# Fitting an antibody to an acidic patch on a glutaredoxin

A surface rich in glutamates poses a chemical problem: its charged groups are comfortable in water, and a binder that covers them must replace the hydrogen bonds they lose. Here an antibody Fv faces such a site, a helix with neighbouring loops and a strand, on a glutaredoxin family protein from Bacillaceae.

Target: MNIVVYSHSNCIYCNHQKQWMEENNIEFQEKDIKNDQESYMEFLKIKAPGTPFTIIKTKKTEHQIIGFNKEQLTKLLLQPNRMEQ

Starting Fv: VH: EVQLVESGGGLVKPGGSLKLSCAASGFTFSNHYMSWVRQSPEKRLEWVAEVNRNGDEKYYPDTLTGRFTISRDNAKNTLYLEMTSLRSEDTAMYYCASGRRHFHYWGQGTLVTVSA VL: DIVMTQSPSSLAVSVGEKVTMSCRSSQSLFYESFQVERLAWFQQKPGQSPKMLIYWASKRASGVPDRFTGSGSGTDFTLTISSVQAEDLAVYYCKQSLNGYTFGGGTKLEIK

The predicted pose of the binder on its target:
């Protein structure tokens, strides 16, 4: 499972999401759209609507989460994996 | 409930080798970074090693000479510390701990004594 | 390397007294990306393993009584016990997690 969070430090909800993920032992790659040009260009290319923007890739699926959606993140990251549909 | 149970400590002569184990239960072991932390007879705590979730990235303090190797077996829910070329200053209680940046859970430790 | 220095090395107080202890780091522990201080406090009672009390300088871990308060930022941090209880007999350690992990030397709290 690969988790990427597009964020910047001036985004209050980004900071809250990253803190929540750390408290729950969820490893992720930070992509700082303010201080890293490559991350900013990726953010534009994927047409993300704002920050935080989280991409969760498994072997079979990709989920894109807009904003700090704790409920959906909990379902995807902290609950037993669901069987494939 | 979460349990971390270390084993494999004992008395070893200088230059010897020892392999410690930590059996984990009560949480999804493969979702957590794991660490070894030791406590000297003088009660100083020292982080010794960390391993990522799948075992392919390992971290050590700069002060260690590479005599210690951390590893994990996620199928057995077990963390390991392989120690070689042991010295008297390696005498300590060795704890396993779970988490990255936050050592939320600790075992009770296993004692390693290095003495002639 | 980040050096962590605790003071005092030991102190003794009566039940009900307020205590404070200090932890200082050789460099700032502020992690701007998360907007947190990478500083934690641990309690180790006699014969037991360490237990985390406080993380991010001031956030209490689950189940920790609210008489334990962490404060400070940058390089200067304080642990306060507002009304010491008999069961608070322990050695208290601070730890940085900004670059690797480094523990302070500990503060031993004794109950008169």
């Amino acid at each position: 499972m690969n988790i990427v969070v597009y964020s910047h430090s001036n985004c209050i909800y980004c900071n809250h999401q990253k803190q929540w993920m750390e408290e729950n032992n969820i490893e992720f790659q930070e992509k700082d759209i303010k201080n890293d040009q490559e991350s900013y260009m990726e953010f534009l290319k994927i047409k993300a609507p704002g920050t935080p923007f989280t991409i969760i890739k498994t072997k079979k699926t990709e989920h894109q989460i807009i904003g700090f959606n704790k409920e959906q993140l909990t379902k995807l990251l902290l609950q037993p994996n669901r069987m494939e549909q | 409930e979460v349990q971390l149970v270390e084993s494999g400590g004992g008395l070893v002569k200088p230059g010897g080798s020892l392999k410690l184990s930590c059996a984990a239960s009560g949480f999804t072991f493969s979702n957590h970074y794991m660490s070894w932390v030791r406590q000297s007879p003088e009660k100083r705590l020292e982080w010794v090693a960390e391993v990522n979730r799948n075992g392919d990235e390992k971290y050590y303090p700069d002060t260690l000479t590479g005599r210690f190797t951390i590893s994990r077996d996620n199928a057995k829910n077990t963390l390991y510390l392989e120690m070689t070329s042991l010295r008297s200053e390696d005498t300590a209680m060795y704890y396993c701990a779970s988490g990255r940046r936050h050592f939320h859970y600790w075992g009770q430790g296993t004692l390693v004594t290095v003495s002639a | 390397d980040i050096v962590m220095t605790q003071s005092p090395s030991s102190l003794a107080v009566s039940v009900g007294e307020k205590v404070t202890m200090s932890c200082r780091s050789s460099q700032s522990l502020f992690y701007e990306s998360f907007q947190v201080e990478r500083l934690a406090w641990f309690q180790q009672k006699p014969g037991q393993s360490p237990k985390m009390l406080i993380y991010w300088a001031s956030k209490r871990a689950s189940g920790v009584p609210d008489r334990f308060t962490g404060s400070g930022s940058g390089t200067d941090f304080t642990l306060t016990i507002s009304s010491v209880q008999a069961e608070d007999l322990a050695v208290y350690y601070c730890k940085q997690s900004l670059n690797g992990y480094t523990f302070g030397g500990g503060t031993k709290l004794e109950i008169k």

All structures and outcomes here are model predictions rather than experimental results. H: and L: mark the antibody's heavy and light chains, and unprefixed residues belong to the target. Numbering is sequential along each chain. Each mutant is built on and compared with the template, the best design so far.

## 1. L:Ser33His and L:Phe34Leu

Problem: What follows from changing these two CDR-L1 neighbours?

Solution: Computed binding goes down. L:His33 keeps the hydrogen bond to Glu30 but loses serine's side-chain bond to Lys18. L:Leu34 still rests against Lys18 and Glu22 but no longer reaches Phe28. Either loss could be responsible.

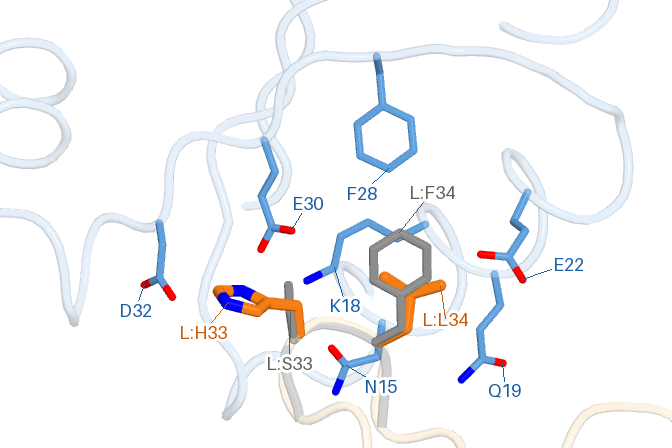
L:Ser33His and L:Phe34Leu, with old side chains gray and new ones orange, near the target's Lys18, Phe28 and Glu30 in blue. The close-ups each come from a single predicted structure, whose polar contacts are dashed; the text counts only contacts that most of the models share.

## 2. H:Asn31Arg and L:Phe34Asn

Problem: How does the template respond to gaining a charge and losing a ring?

Solution: Predicted affinity is about the same, and the template stays. H:Arg31 bonds to Asn25 through its backbone. L:Asn34 gives up Phe28 but hydrogen-bonds to Glu22, so polar gains may offset lost packing.

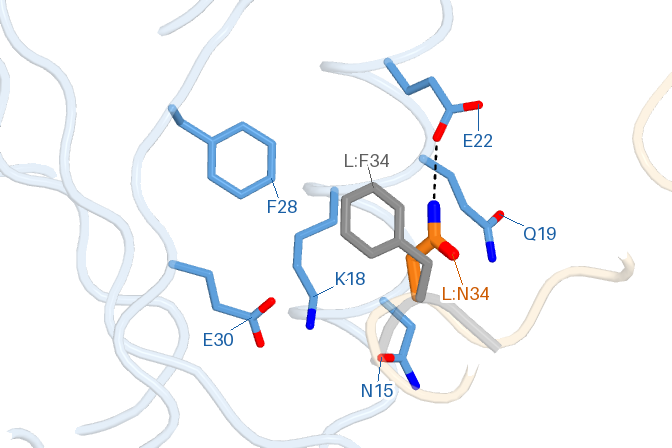
L:Phe34Asn near Lys18, Gln19, Glu22 and Phe28.

## 3. H:His32Thr and L:Phe34Tyr

Problem: What do two new hydroxyl groups do?

Solution: Computed binding goes up, and this mutant becomes the template. L:Tyr34 lies against Asn15, Lys18, Gln19 and Glu22 on the helix and adds a hydrogen bond to Glu22. In CDR-H1, H:Thr32 loses histidine's contacts with Asn25. Tyrosine, which can both cover a surface and satisfy a carboxylate, seems the likelier contributor, but neither mutation is tested alone.

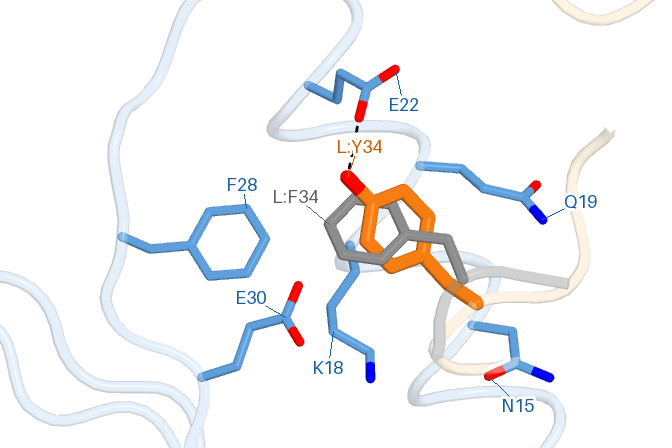
L:Phe34Tyr with Asn15, Lys18, Gln19 and Glu22.

## 4. H:Asn54Asp and H:His102Arg

Problem: What comes of an acid in CDR-H2 and an arginine in CDR-H3?

Solution: Computed binding holds roughly steady, and neither mutation is kept. H:Asp54, like the asparagine, makes no lasting contact. H:Arg102 exchanges a bond to the Glu22 side chain for bonds to Asn25 and the backbone of Glu22 and Glu23, apparently an even trade.

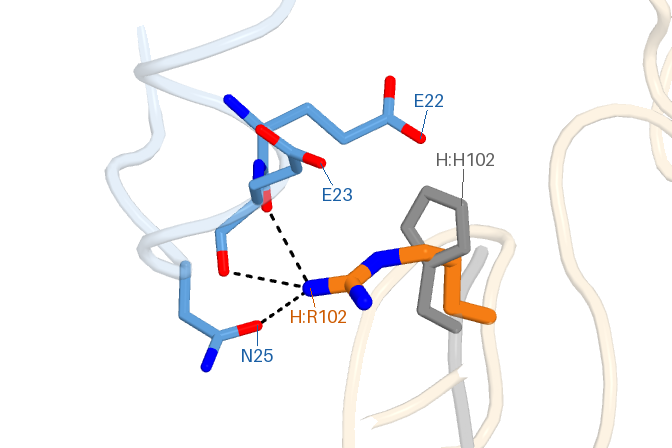
H:His102Arg beside Glu22, Glu23 and Asn25.

## 5. L:Tyr31Phe and L:Lys59Arg

Problem: How do two conservative substitutions fare?

Solution: They are expected to reduce affinity. L:Arg59 preserves the salt bridge to Glu23, but L:Phe31 lacks the hydroxyl that bonded to Glu30. Nearby, L:Tyr34 gains Phe28 while losing its Glu22 bond and its packing against Asn15 and Gln19. The cost probably lies in CDR-L1.

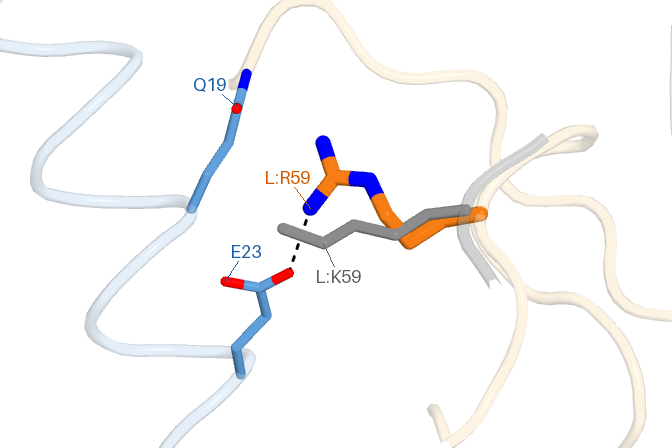
L:Lys59Arg with Gln19 and Glu23.

## 6. L:Tyr34Ile and L:Trp56Val

Problem: What happens when branched aliphatic side chains replace two aromatics?

Solution: Computed binding goes down sharply. In the template, both rings cover the helix and donate hydrogen bonds to Glu22, bonds that neither new side chain can make. The mutant cannot be placed reliably on the target, so its contacts are unknown.

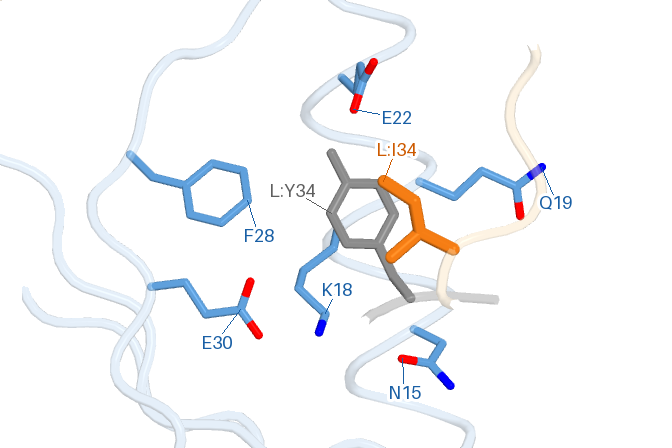
L:Tyr34Ile with Lys18, Gln19 and Glu22.

## 7. L:Ser33Trp and L:Arg38Lys

Problem: What is the effect of a larger side chain alongside a different cation?

Solution: A large reduction in affinity is expected, and no dependable complex emerges. L:Ser33 bonds to Lys18 and Glu30 in the template, while L:Arg38 pairs with Glu22. Tryptophan may crowd the first site, or lysine may fit the second poorly.

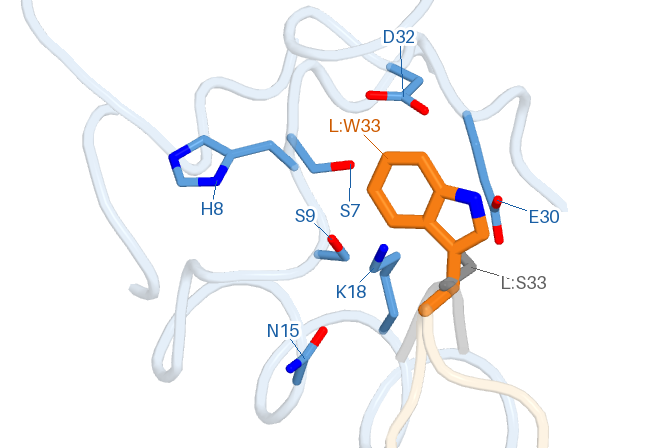
L:Ser33Trp near Ser9, Lys18 and Glu30.

## 8. H:Arg53Gly and L:Tyr55Phe

Problem: What does removing a CDR-H2 side chain and a framework hydroxyl do?

Solution: Computed binding falls a long way. H:Gly53 loses arginine's packing against Glu27, and L:Phe55 only grazes Glu23, which tyrosine both covered and hydrogen-bonded. The bonds from L:Tyr31 to Glu30 and L:Tyr34 to Glu22 also vanish, suggesting a wider disturbance.

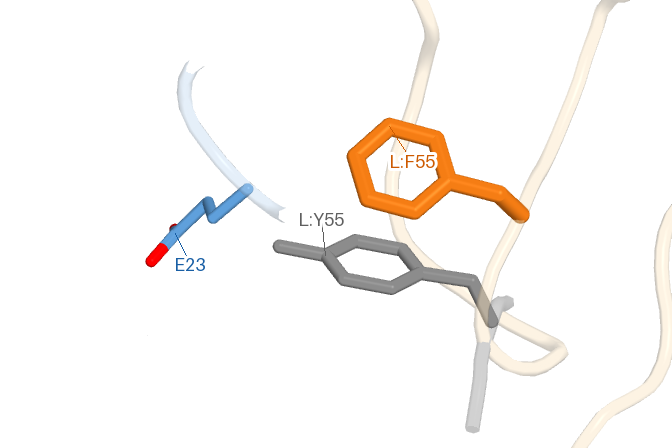
L:Tyr55Phe beside Glu23.

## 9. H:Arg53Leu and L:Tyr34Arg

Problem: How does moving a positive charge from the heavy chain to the light chain play out?

Solution: It is expected to reduce affinity. H:Leu53 maintains the packing against Glu27. L:Arg34 forms salt bridges with Glu22 and Glu30 but no longer lies against Asn15, Gln19 or Glu22. Charge pairing may not repay the loss of the ring.

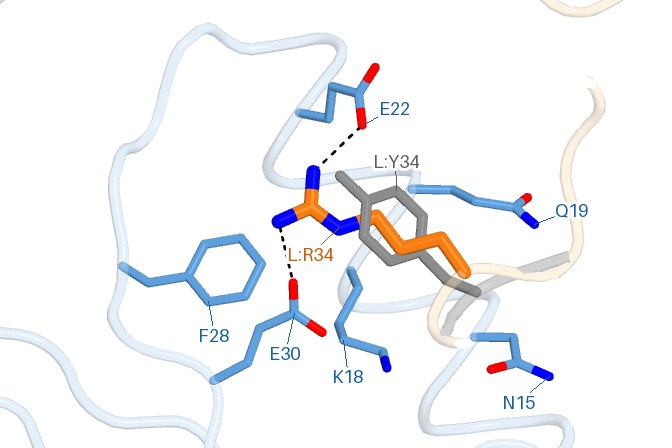
L:Tyr34Arg with Glu22, Phe28 and Glu30.

## 10. L:Tyr31Arg and L:Tyr34Asn

Problem: What if two CDR-L1 tyrosines give way to more polar residues?

Solution: Computed binding goes down. L:Arg31 merely brushes Glu30, where tyrosine made a hydrogen bond. L:Asn34 keeps the Glu22 bond but packs only against Lys18, and L:Ser33 loses its side-chain bonds to Lys18 and Glu30. The loop appears less well seated.

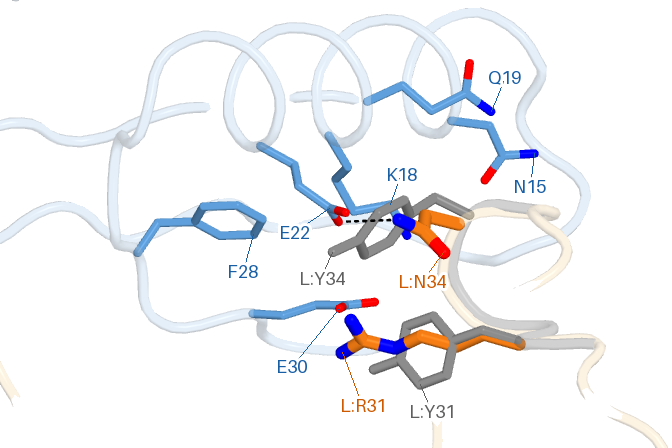
L:Tyr31Arg and L:Tyr34Asn near Lys18, Glu22 and Glu30.

## 11. L:Gln35Lys

Problem: Does a lysine at the rim of the interface matter?

Solution: It is expected to enhance affinity, and it joins the template. Like glutamine, it only skims Ser9, Asn15 and Gln19, now also Asn10, while L:Tyr34 gains packing against Phe28. These small changes do not clearly explain the gain, though attraction to the acidic target may contribute.

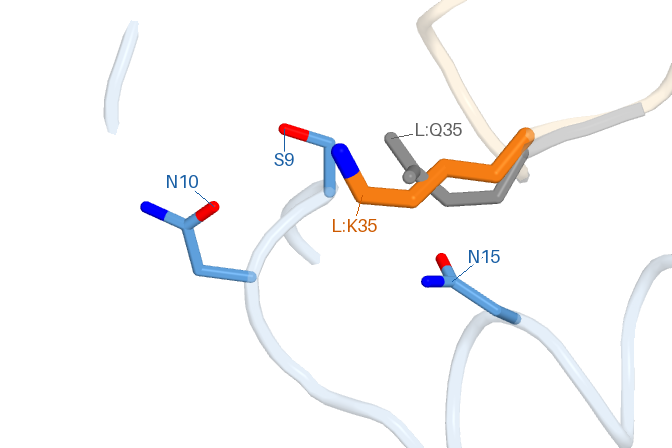
L:Gln35Lys near Ser9, Asn10 and Asn15.

## 12. H:Tyr33His and L:Tyr34Leu

Problem: What results from replacing one tyrosine in each chain?

Solution: Computed binding drops steeply. H:His33 adds a hydrogen bond to Glu27, and H:Arg53 gains a salt bridge there. However, L:Leu34 loses the Glu22 bond and contact with Asn15, Phe28 and Glu30, and L:Tyr31 releases Glu30. The light-chain losses seem to dominate.

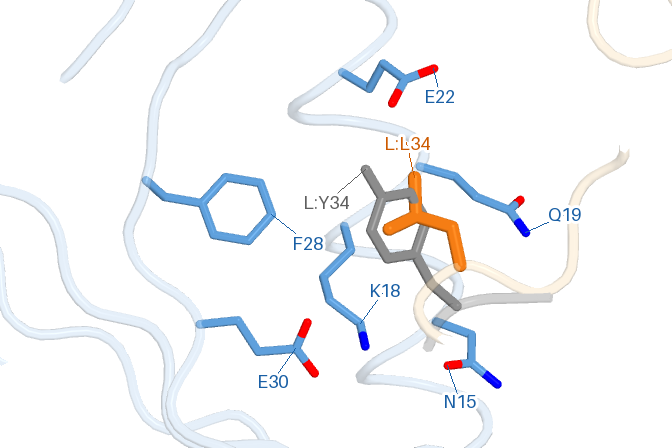
L:Tyr34Leu with Asn15, Glu22, Phe28 and Glu30.

## 13. L:Val36Leu

Problem: What difference does one extra carbon make?

Solution: This mutation alone is expected to reduce affinity greatly. L:Val36 sits against Gln19, whereas the leucine mutant has no trustworthy binding geometry. The space may be too tight for a longer, differently branched side chain.

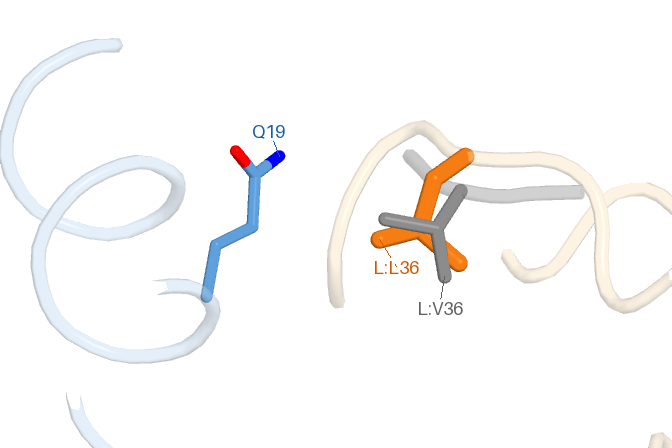
L:Val36Leu beside Gln19.

## 14. H:Tyr33Arg and H:Arg101Tyr

Problem: What happens when CDR-H1 and CDR-H3 swap a ring and a charge?

Solution: Computed binding goes up, and both mutations enter the template. H:Arg33 retains the packing against Glu27 and adds a salt bridge. H:Tyr101 trades a salt bridge with Glu22 for packing. Since Glu22 already has L:Arg38 and several hydrogen-bond donors, the charge may be more useful at Glu27, although the two effects cannot be separated.

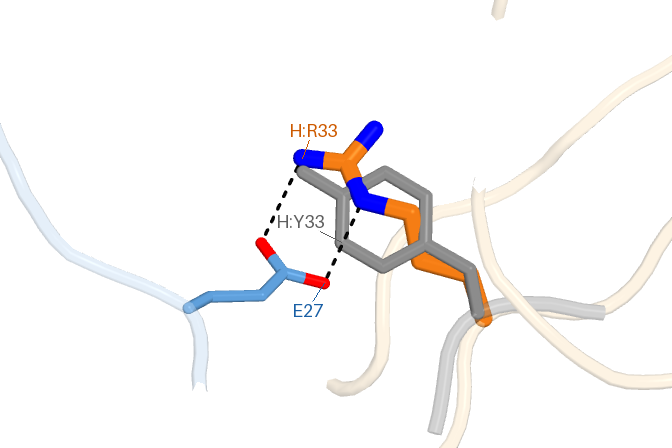
H:Tyr33Arg beside Glu27.

## 15. L:Ser33Thr

Problem: What does a methyl group next to this hydroxyl do?

Solution: Computed binding goes far down. Serine's side-chain bonds to Lys18 and Glu30 disappear, leaving L:Thr33 with only a bond from its backbone to Lys18. The branch probably keeps the hydroxyl from lining up with its partners.

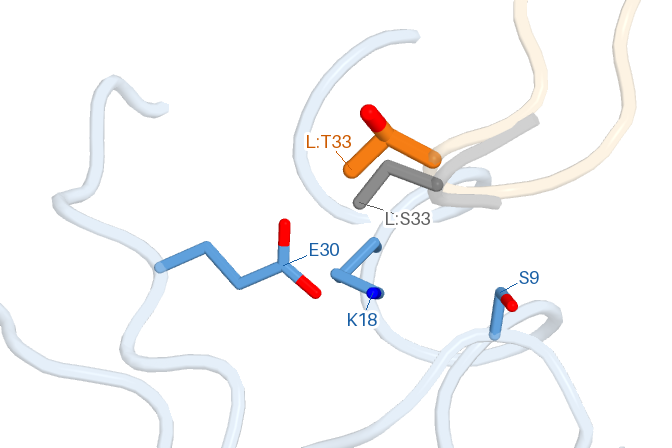
L:Ser33Thr with Ser9, Lys18 and Glu30.

## What this target wants

The best design is mutant 14, carrying H:His32Thr, H:Tyr33Arg, H:Arg101Tyr, L:Phe34Tyr and L:Gln35Lys. Its computed binding is far above that of the starting Fv, and its interface is predicted with confidence.

Final Fv: VH: EVQLVESGGGLVKPGGSLKLSCAASGFTFSNTRMSWVRQSPEKRLEWVAEVNRNGDEKYYPDTLTGRFTISRDNAKNTLYLEMTSLRSEDTAMYYCASGRYHFHYWGQGTLVTVSA VL: DIVMTQSPSSLAVSVGEKVTMSCRSSQSLFYESYKVERLAWFQQKPGQSPKMLIYWASKRASGVPDRFTGSGSGTDFTLTISSVQAEDLAVYYCKQSLNGYTFGGGTKLEIK

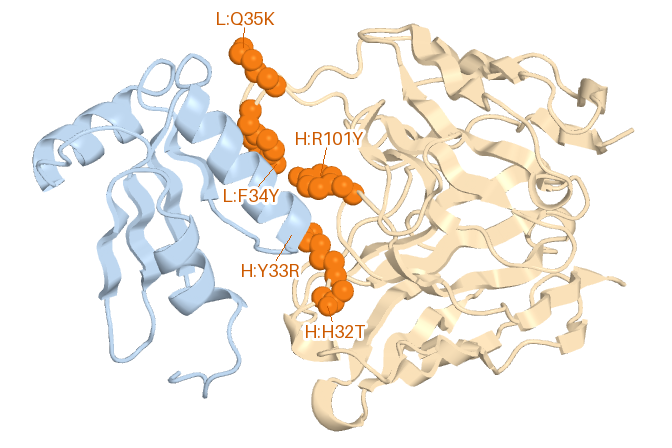
The final complex, with the target pale blue, the antibody pale orange and side chains that differ from the start as orange spheres.

The predictions favor aromatic hydrogen-bond donors along the helix, backed by positive charges. L:Tyr34, L:Trp56, H:His102 and L:Arg38 engage Glu22, with H:Tyr101 packed alongside, while L:Tyr55 and L:Lys59 hold Glu23. Beyond the helix, they favor arginines facing Glu27 (H:Arg33 and H:Arg100), hydroxyls facing Glu30 (L:Tyr31 and L:Ser33), and L:Lys35 at the rim.

The clearest thing to avoid is extra bulk at L:Ser33 or L:Val36, where a single added carbon sharply lowers predicted affinity. The paired mutations also argue, less directly, against removing the rings or hydroxyls of the light chain's contacting tyrosines, even in exchange for salt bridges.